# Residue substitutions in a nanobody against an ABM domain-containing protein

The target was a bacterial ABM domain-containing protein; the sequence used may be a single domain of it.

Target sequence: MFVHMSIHSPRDAFRDHLRDSMHRFGGALENVDGFIDGGVFEDEKTGQLIGMCRWRSRQDMEENIHVAAEAVQHDDFDRWEYNPPTSFLLEEK

Starting nanobody sequence: DVQLVESGGGLVQPGGSLRLSCAASESISPSGFLAWYRQGPGEQRELVAVITARGKTHYADSVKGRFTISRDNAKNMVYLLMSNLRPEDTAVYYCNRLMYSPWGQGTQVTVSS

Structure prediction before any mutation:
């Protein structure tokens, strides 16, 4: 199992824009082969938004994640976030 | 933080070729995605090409067969070889890592007779 995870720091005025974008990212993958599931979470302590996408393998993610990148290609992340998101590529051990 | 700097743009005639370069300020993990985007006059920024950590490539339909993305991890470089250029390829071209917000200044490509 392989996980793509991202941590986003939304500006208050744009929290809903960013959350919607993160849902469109995961939604674009719903019927992609090798995609297991995804979710958008909020850290109750910090207010950060966390996206998680689970994949059957690293190869499945690498072959198909561009579908999600295309779904959010027009979004104005510079305007919506305080900083670049922190991203993780995680292999189950 | 890794800084990405685009170069290699210029004025070229239709049918011509250019090679864009993206220099990283420090080593980028081989597991990271790298991409080229472009923004034409009055248009939204659009994804042009993606290269995965293992070298798998993906292209927007509008550039398929004409553009080639590649990476050289030893030199911390990403390239976009653009062939058979058309006026509609006129744009500022940006390189970026997957899901990062900050954009560099980009490099201007102008395709005009």
């Amino acid at each position: 199992m392989f996980v793509h995870m991202s941590i986003h720091s939304p500006r208050d005025a744009f929290r809903d824009h960013l959350r919607d974008s993160m849902h469109r990212f995961g939604g674009a993958l719903e019927n992609v082969d090798g995609f297991i599931d995804g979710g958008v979470f909020e850290d109750e302590k910090t207010g950060q938004l966390i996206g998680m996408c689970r994949w059957r393998s690293r190869q499945d993610m690498e072959e198909n994640i561009h579908v999600a990148a295309e779904a959010v290609q027009h979004d104005d992340f510079d305007r919506w976030e305080y900083n670049p998101p922190t991203s993780f590529l995680l292999e189950e051990k | 933080d890794v800084q990405l700097v685009e170069s290699g743009g210029g004025l070229v005639q239709p049918g011509g070729s250019l090679r864009l370069s993206c220099a990283a300020s420090e080593s980028i993990s081989p597991s990271g995605f790298l991409a080229w985007y472009r923004q034409g006059p009055g248009e939204q920024r659009e994804l042009v090409a993606v290269i995965t950590a293992r070298g798998k490539t993906h292209y927007a339909d509008s550039v398929k067969g004409r553009f080639t993305i590649s990476r050289d991890n030893a030199k911390n470089m990403v390239y976009l070889l653009m062939s058979n250029l058309r006026p509609e390829d006129t744009a500022v071209y940006y390189c970026n890592r997957l899901m990062y917000s900050p954009w560099g200044q980009g490099t201007q490509v102008t395709v005009s007779s």

Every structure and every binding effect described here was computed with a model, and none was measured. Residues are numbered sequentially along each chain, not by an antibody scheme.

## Ser31 to Asp

Ser31 to Asp appeared beneficial to binding in the predictions, and the substitution was carried forward into the parent sequence. Residue 31 sits in CDR1 of the binder. The original serine made only marginal contact with the target's Leu89. The aspartate instead formed a salt bridge with the target's Arg58. The gain probably reflects this pairing of opposite charges, which the short, neutral serine could not offer.

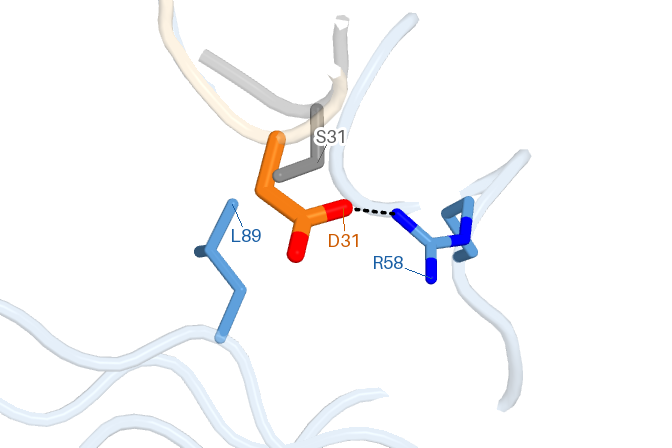
Close-up of Ser31 to Asp, with the old side chain in gray, the new one in orange, and the target's Arg58 and Leu89 in blue. Throughout, dashed lines are the polar contacts of just the one model drawn; the text goes by what most predictions agree on, which may be fewer bonds.

## Arg54 to His

Arg54 to His was predicted to render the binder neither more nor less potent at binding the target, and the parent sequence kept its arginine. This CDR2 residue lay against the target's Arg58 and Glu62, with its positive charge close to the like charge of Arg58. Histidine kept both contacts and added a hydrogen bond to Glu62. The new bond brought no predicted advantage, and the contacts do not show why.

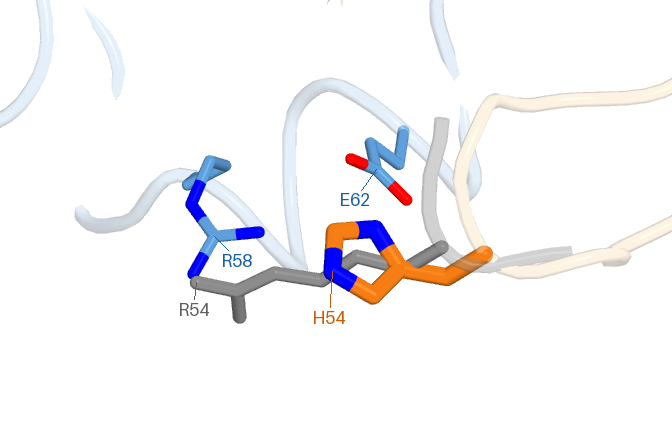
Close-up of Arg54 to His, with the target's Arg58 and Glu62.

## Ser101 to Lys

With Ser101 to Lys in place, the binder appeared to underperform the parent sequence by a large margin in the predictions, and the substitution was dropped. Residue 101 belongs to CDR3, where the serine rested against the target's Phe77. The model could not place the lysine version with confidence, so no replacement contacts can be described. A long, charged side chain may have been a poor match for the aromatic surface of Phe77, although acidic target residues also lie in this region.

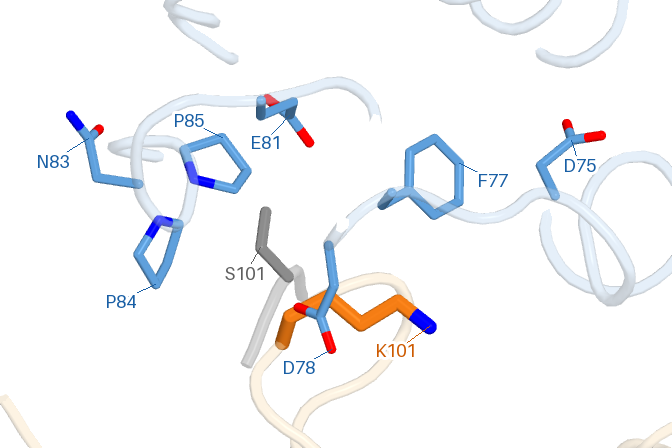
Close-up of Ser101 to Lys, with target residues including Phe77, Asp78, Glu81 and Pro84.

## Val50 to His

The effect of Val50 to His on target engagement was predicted to be a reduction relative to the parent sequence, which therefore retained valine. Val50, in CDR2, only grazed the target's His66. The histidine lay more fully against that same residue, and the binder's Met99 gained contact with the target's Ala69. On contacts alone this looked like a fuller interface, so the contacts do not explain the predicted loss.

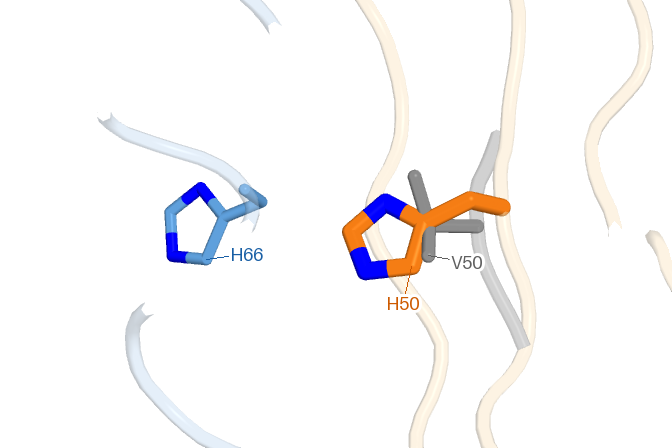
Close-up of Val50 to His, with the target's His66.

## Thr52 to Arg

If the binder were given Thr52 to Arg, it would likely bind the target worse, according to the predictions; the substitution was not retained. Thr52 is a CDR2 residue that rested against the target's Glu62. Arginine preserved that contact and added a salt bridge with Glu62, while the binder's Tyr100 gained a hydrogen bond to the target's His4 and contact with its Ser87. The charge pairing was evidently not enough in the model. One possible reason is that the much larger side chain was costly to accommodate at this position.

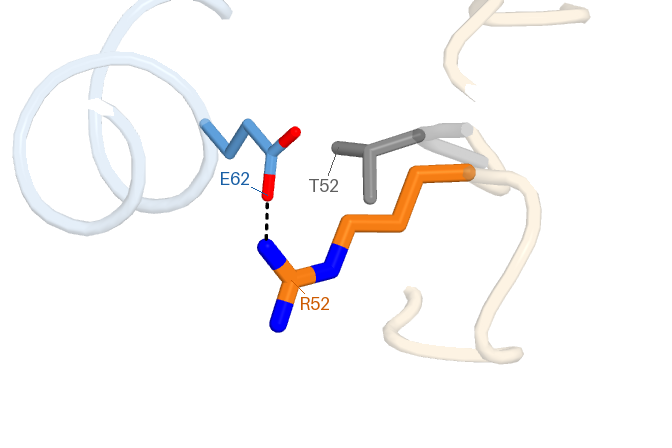
Close-up of Thr52 to Arg, with the target's Glu62.

## Met99 to Trp with Tyr100 to Phe

Applied together to this binder, Met99 to Trp and Tyr100 to Phe were predicted to be detrimental to binding the target, and neither was carried forward. Both residues are in CDR3. Met99 had lain against the target's Phe25, Val72 and Phe77; tryptophan kept Phe25, gave up the other two and reached His4. Tyr100 had rested against the target's Pro84 and Pro85, whereas phenylalanine made only slight contact with Pro85. The loss of nonpolar contact may have contributed, but this round could not divide the effect between the two substitutions.

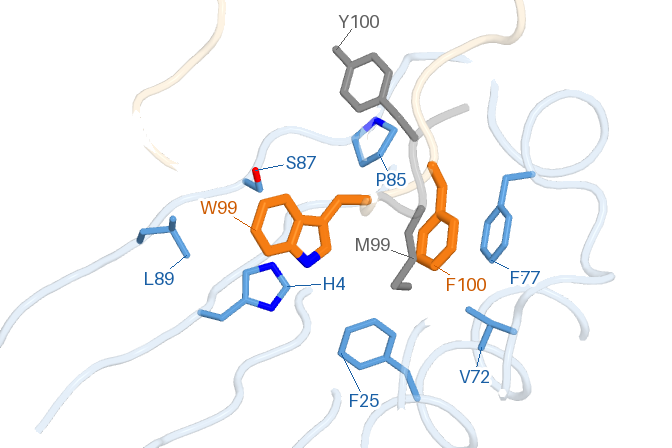
Close-up of Met99 to Trp and Tyr100 to Phe, with target residues including His4, Phe25, Val72, Phe77 and Pro85.

## Ser101 to Trp

Ser101 to Trp appeared beneficial to binding in the predictions and was carried forward, joining Asp31 in the parent sequence. The CDR3 serine had touched only the target's Phe77. Tryptophan covered Phe77, Asp78, Glu81, Tyr82, Asn83 and Pro84, and formed a hydrogen bond with Glu81. Elsewhere in the binder, Met99 gained contact with the target's Ala69, while Pro102 lost Pro84 and Trp103 lost Asp78. The predicted improvement was probably due to the broad aromatic surface that tryptophan added over this part of the target.

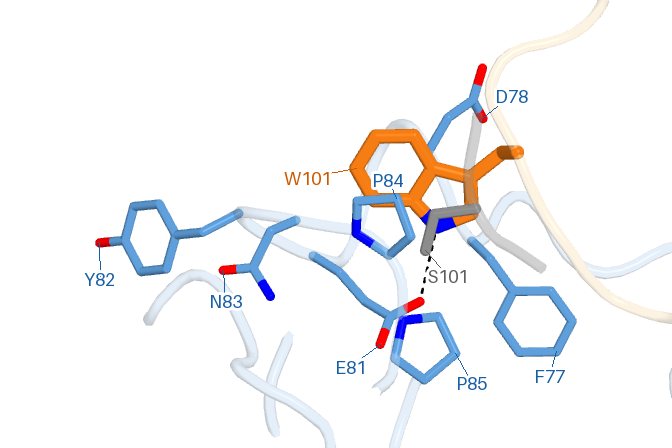
Close-up of Ser101 to Trp, with target residues including Phe77, Asp78, Glu81, Tyr82 and Pro84.

## Arg54 to Tyr

Arg54 to Tyr was predicted to render the binder neither more nor less potent at binding the target, and arginine again stayed in the parent sequence. In this model the CDR2 arginine rested against the target's Glu62 and sat near the like-charged Arg58. Tyrosine removed that charge, lay against both residues, and made a hydrogen bond to Glu62 through its own backbone. Meanwhile, the binder's Phe33 exchanged contact with Glu62 for contact with the target's Leu89. These gains and losses may simply have offset one another.

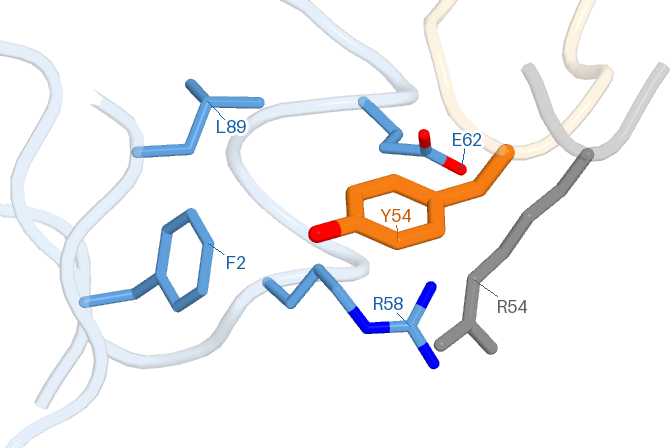
Close-up of Arg54 to Tyr, with the target's Phe2, Arg58, Glu62 and Leu89.

## Val50 to Gly

With Val50 to Gly in place, the binder appeared to match the parent sequence in the predictions, so the substitution was not adopted. Valine had made only marginal contact with the target's His66, and glycine, which has no side chain, kept no lasting contact. Around it, the binder's Phe33 moved from the target's Met61 and Glu62 to His66 and Ala69, Leu98 gained Phe25, and Met99 lost Ala69. The valine side chain apparently contributed little that its neighbors could not make up.

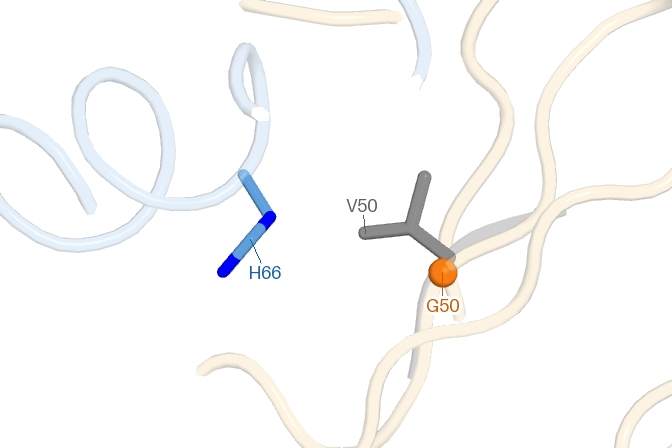
Close-up of Val50 to Gly, with the target's His66.

## His58 to Glu

The effect of His58 to Glu on target engagement was predicted to be a large reduction relative to the parent sequence, and histidine was retained. In CDR2, the His58 side chain formed hydrogen bonds with the backbone of the target's Glu62 and with His66, and lay against Glu63 and His66. Glutamate kept only the contact with His66. The binder also lost the salt bridge between its Lys56 and the target's Glu63, along with Leu47's contact with Ala69 and Met99's with Val72. A negative charge placed near Glu62 and Glu63 was probably repelled.

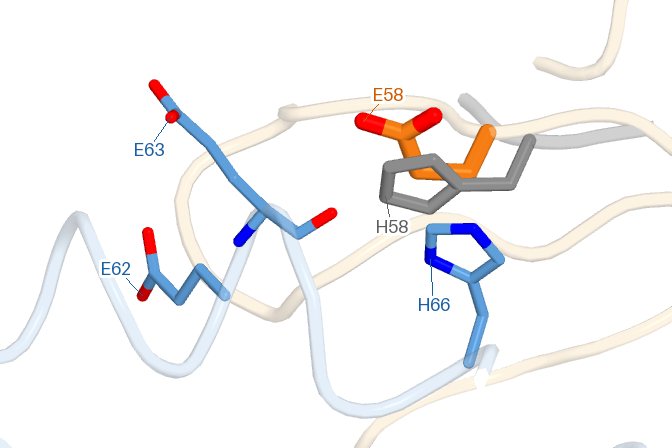
Close-up of His58 to Glu, with the target's Glu62, Glu63 and His66.

## Trp101 to Ile

If the binder were given Trp101 to Ile, it would likely bind the target far worse, according to the predictions; tryptophan was kept. The CDR3 tryptophan lay across the target's Phe77, Asp78, Glu81, Tyr82, Asn83 and Pro84 and hydrogen-bonded to Glu81. Isoleucine merely brushed Pro84. A new contact between the binder's Leu98 and the target's Ile65 did not compensate. Isoleucine is hydrophobic too, but it is smaller, not aromatic and unable to form the side-chain hydrogen bond, which plausibly accounts for the drop.

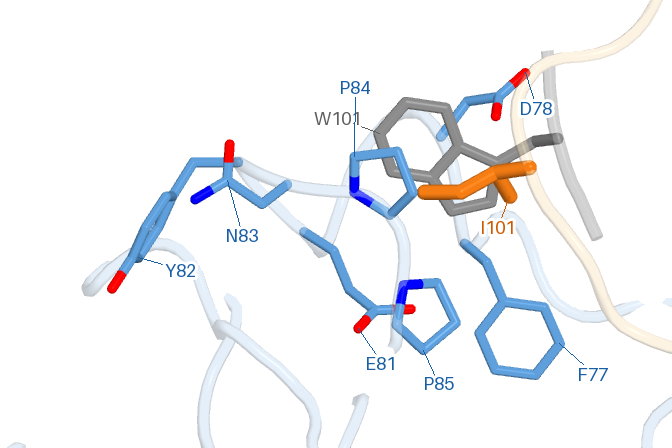
Close-up of Trp101 to Ile, with target residues including Phe77, Asp78, Glu81, Tyr82 and Pro84.

## Tyr100 to Gly

Applied to this binder, Tyr100 to Gly was predicted to be neutral for binding the target, and the parent sequence was left unchanged. The CDR3 tyrosine rested against the target's Pro84; glycine made no lasting contact. Since the whole side chain could be removed at no predicted cost, its contact with Pro84 seems to have added little.

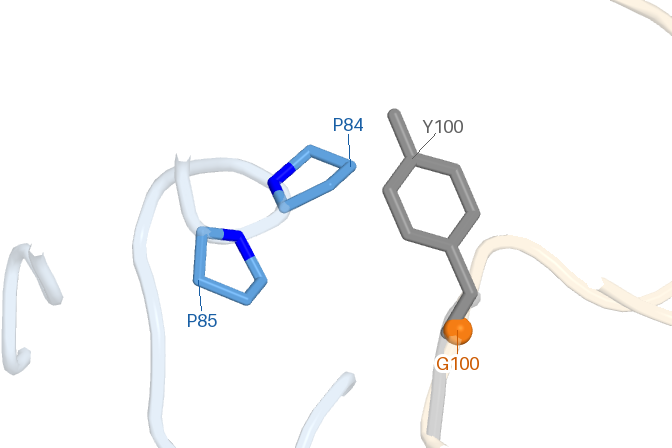
Close-up of Tyr100 to Gly, with the target's Pro84 and Pro85.

## Phe33 to Met with Trp101 to Gly

Phe33 to Met and Trp101 to Gly, made together, appeared detrimental to binding in the predictions, and neither entered the parent sequence. In CDR1, Phe33 had lain against the target's Met61, Glu62 and Ile65, while the methionine only skimmed Ile65. In CDR3, glycine retained just a trace of tryptophan's broad contact, at Pro84. The binder's Lys56 also lost its salt bridge with Glu63, and Tyr100 lost Pro84. Removing the large aromatic side chain at position 101 may have weighed heavily, but the round did not separate the two substitutions.

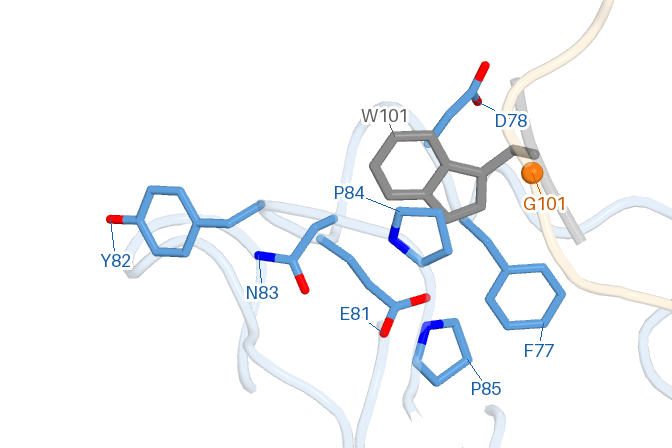
Close-up of Trp101 to Gly, with target residues including Phe77, Asp78, Glu81, Tyr82 and Pro84.

## Thr52 to Tyr

Thr52 to Tyr was predicted to render the binder far less potent at binding the target, and threonine was retained. In the parent sequence, this CDR2 threonine lay against the target's Glu62 and formed a hydrogen bond with it. With tyrosine, the model reached no reliable placement, so the new contacts are unknown. The bulk of tyrosine may have been difficult to fit where a small side chain had been.

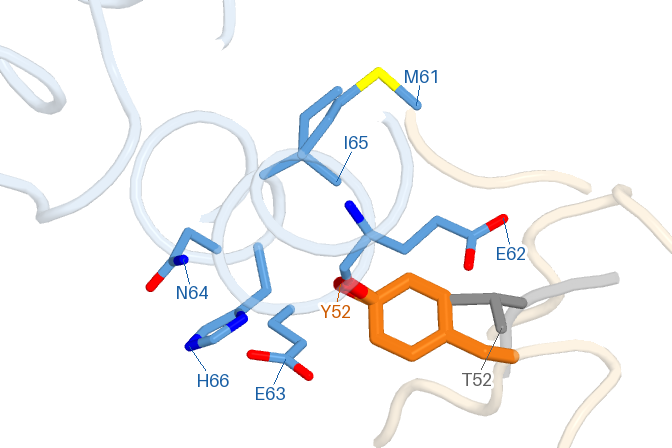
Close-up of Thr52 to Tyr, with target residues including Met61, Glu62, Glu63 and His66.

## Phe33 to Met with Ala53 to Gly

With Phe33 to Met and Ala53 to Gly in place, the binder appeared to outbind the parent sequence in the predictions, and both substitutions were carried forward. In CDR1, methionine kept phenylalanine's contacts with the target's Met61 and Ile65 but not Glu62. In CDR2, Ala53 had no lasting contact, and glycine only grazed Glu62. Nearby, the backbone of the binder's Arg54 gained a hydrogen bond to Glu62, Lys56 gained contact with Glu62, and Leu98 gained Ile65. Asp31 lost contact with Leu89, and Trp101 with Tyr82. The smaller side chains may have allowed a closer local fit, but the credit cannot be assigned to either one.

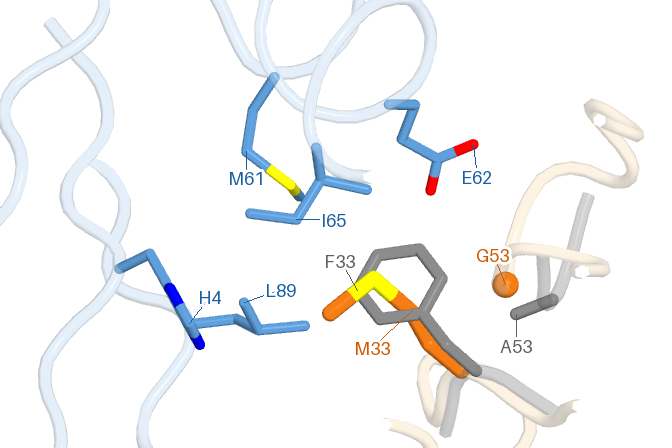
Close-up of Phe33 to Met and Ala53 to Gly, with the target's His4, Met61, Glu62, Ile65 and Leu89.

## Met99 to Leu

The effect of Met99 to Leu on target engagement was predicted to be comparable to the parent sequence, which kept methionine. The CDR3 methionine lay against the target's Phe25, Ala69 and Val72. Leucine held on to Phe25 and Ala69 but lost Val72, while the binder's Trp101 gained Tyr82. The two side chains are both hydrophobic and similar in size, which probably explains the small difference.

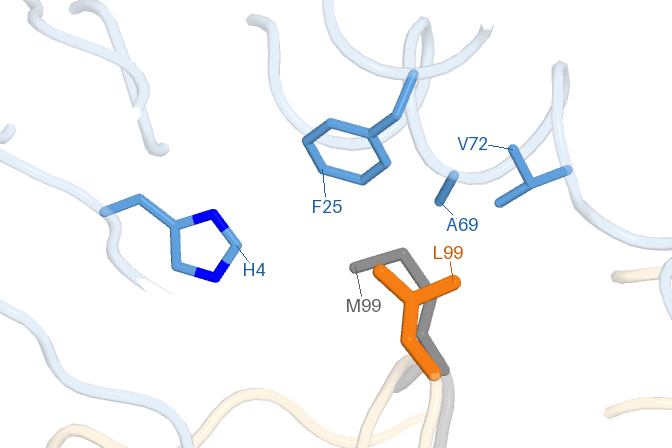
Close-up of Met99 to Leu, with the target's His4, Phe25, Ala69 and Val72.

## The resulting design

The best design overall combined Ser31 to Asp, Phe33 to Met, Ala53 to Gly and Ser101 to Trp. It was predicted to bind far better than the starting nanobody, and the model placed its interface with confidence.

Final nanobody sequence: DVQLVESGGGLVQPGGSLRLSCAASESISPDGMLAWYRQGPGEQRELVAVITGRGKTHYADSVKGRFTISRDNAKNMVYLLMSNLRPEDTAVYYCNRLMYWPWGQGTQVTVSS

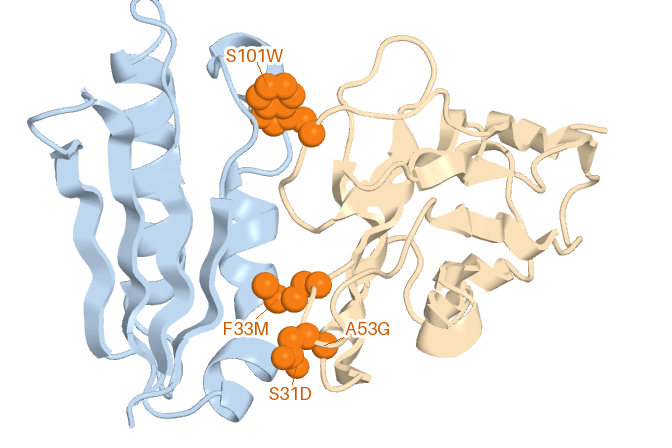
The whole final complex, with the target in pale blue, the binder in pale orange, and the side chains that differ from the start shown as orange spheres.

## What this target wants from a binder

The predictions favored a large aromatic side chain at binder position 101, facing the target's Phe77 to Pro84 stretch. Tryptophan improved on serine there, and isoleucine was far worse than tryptophan. Lysine was far worse than serine, and glycine accompanied a loss in a paired round. At position 31, they favored an acidic side chain that can pair with the target's Arg58.

Along the target's Glu62 and Glu63, they favored His58, with its hydrogen bonds, and a small, polar Thr52. An acid at 58 and bulky side chains at 52 are best avoided, even when, as with arginine, a salt bridge forms. Lys56 paired with Glu63 in the final model, but it was never varied.

Position 99 accepted methionine or leucine against the hydrophobic patch around Phe25 and Ala69. Tryptophan there was tried only alongside a change at 100, so its own effect is uncertain. Methionine at 33 and glycine at 53 were favored as a pair, though methionine at 33 was also part of a losing pair with glycine at 101.

Other positions mattered less. Arginine, histidine and tyrosine were predicted to be equivalent at 54, and glycine was tolerated at 50 and 100. Histidine at 50 was unfavorable despite its added contact, a reminder that more contact did not always mean stronger predicted binding.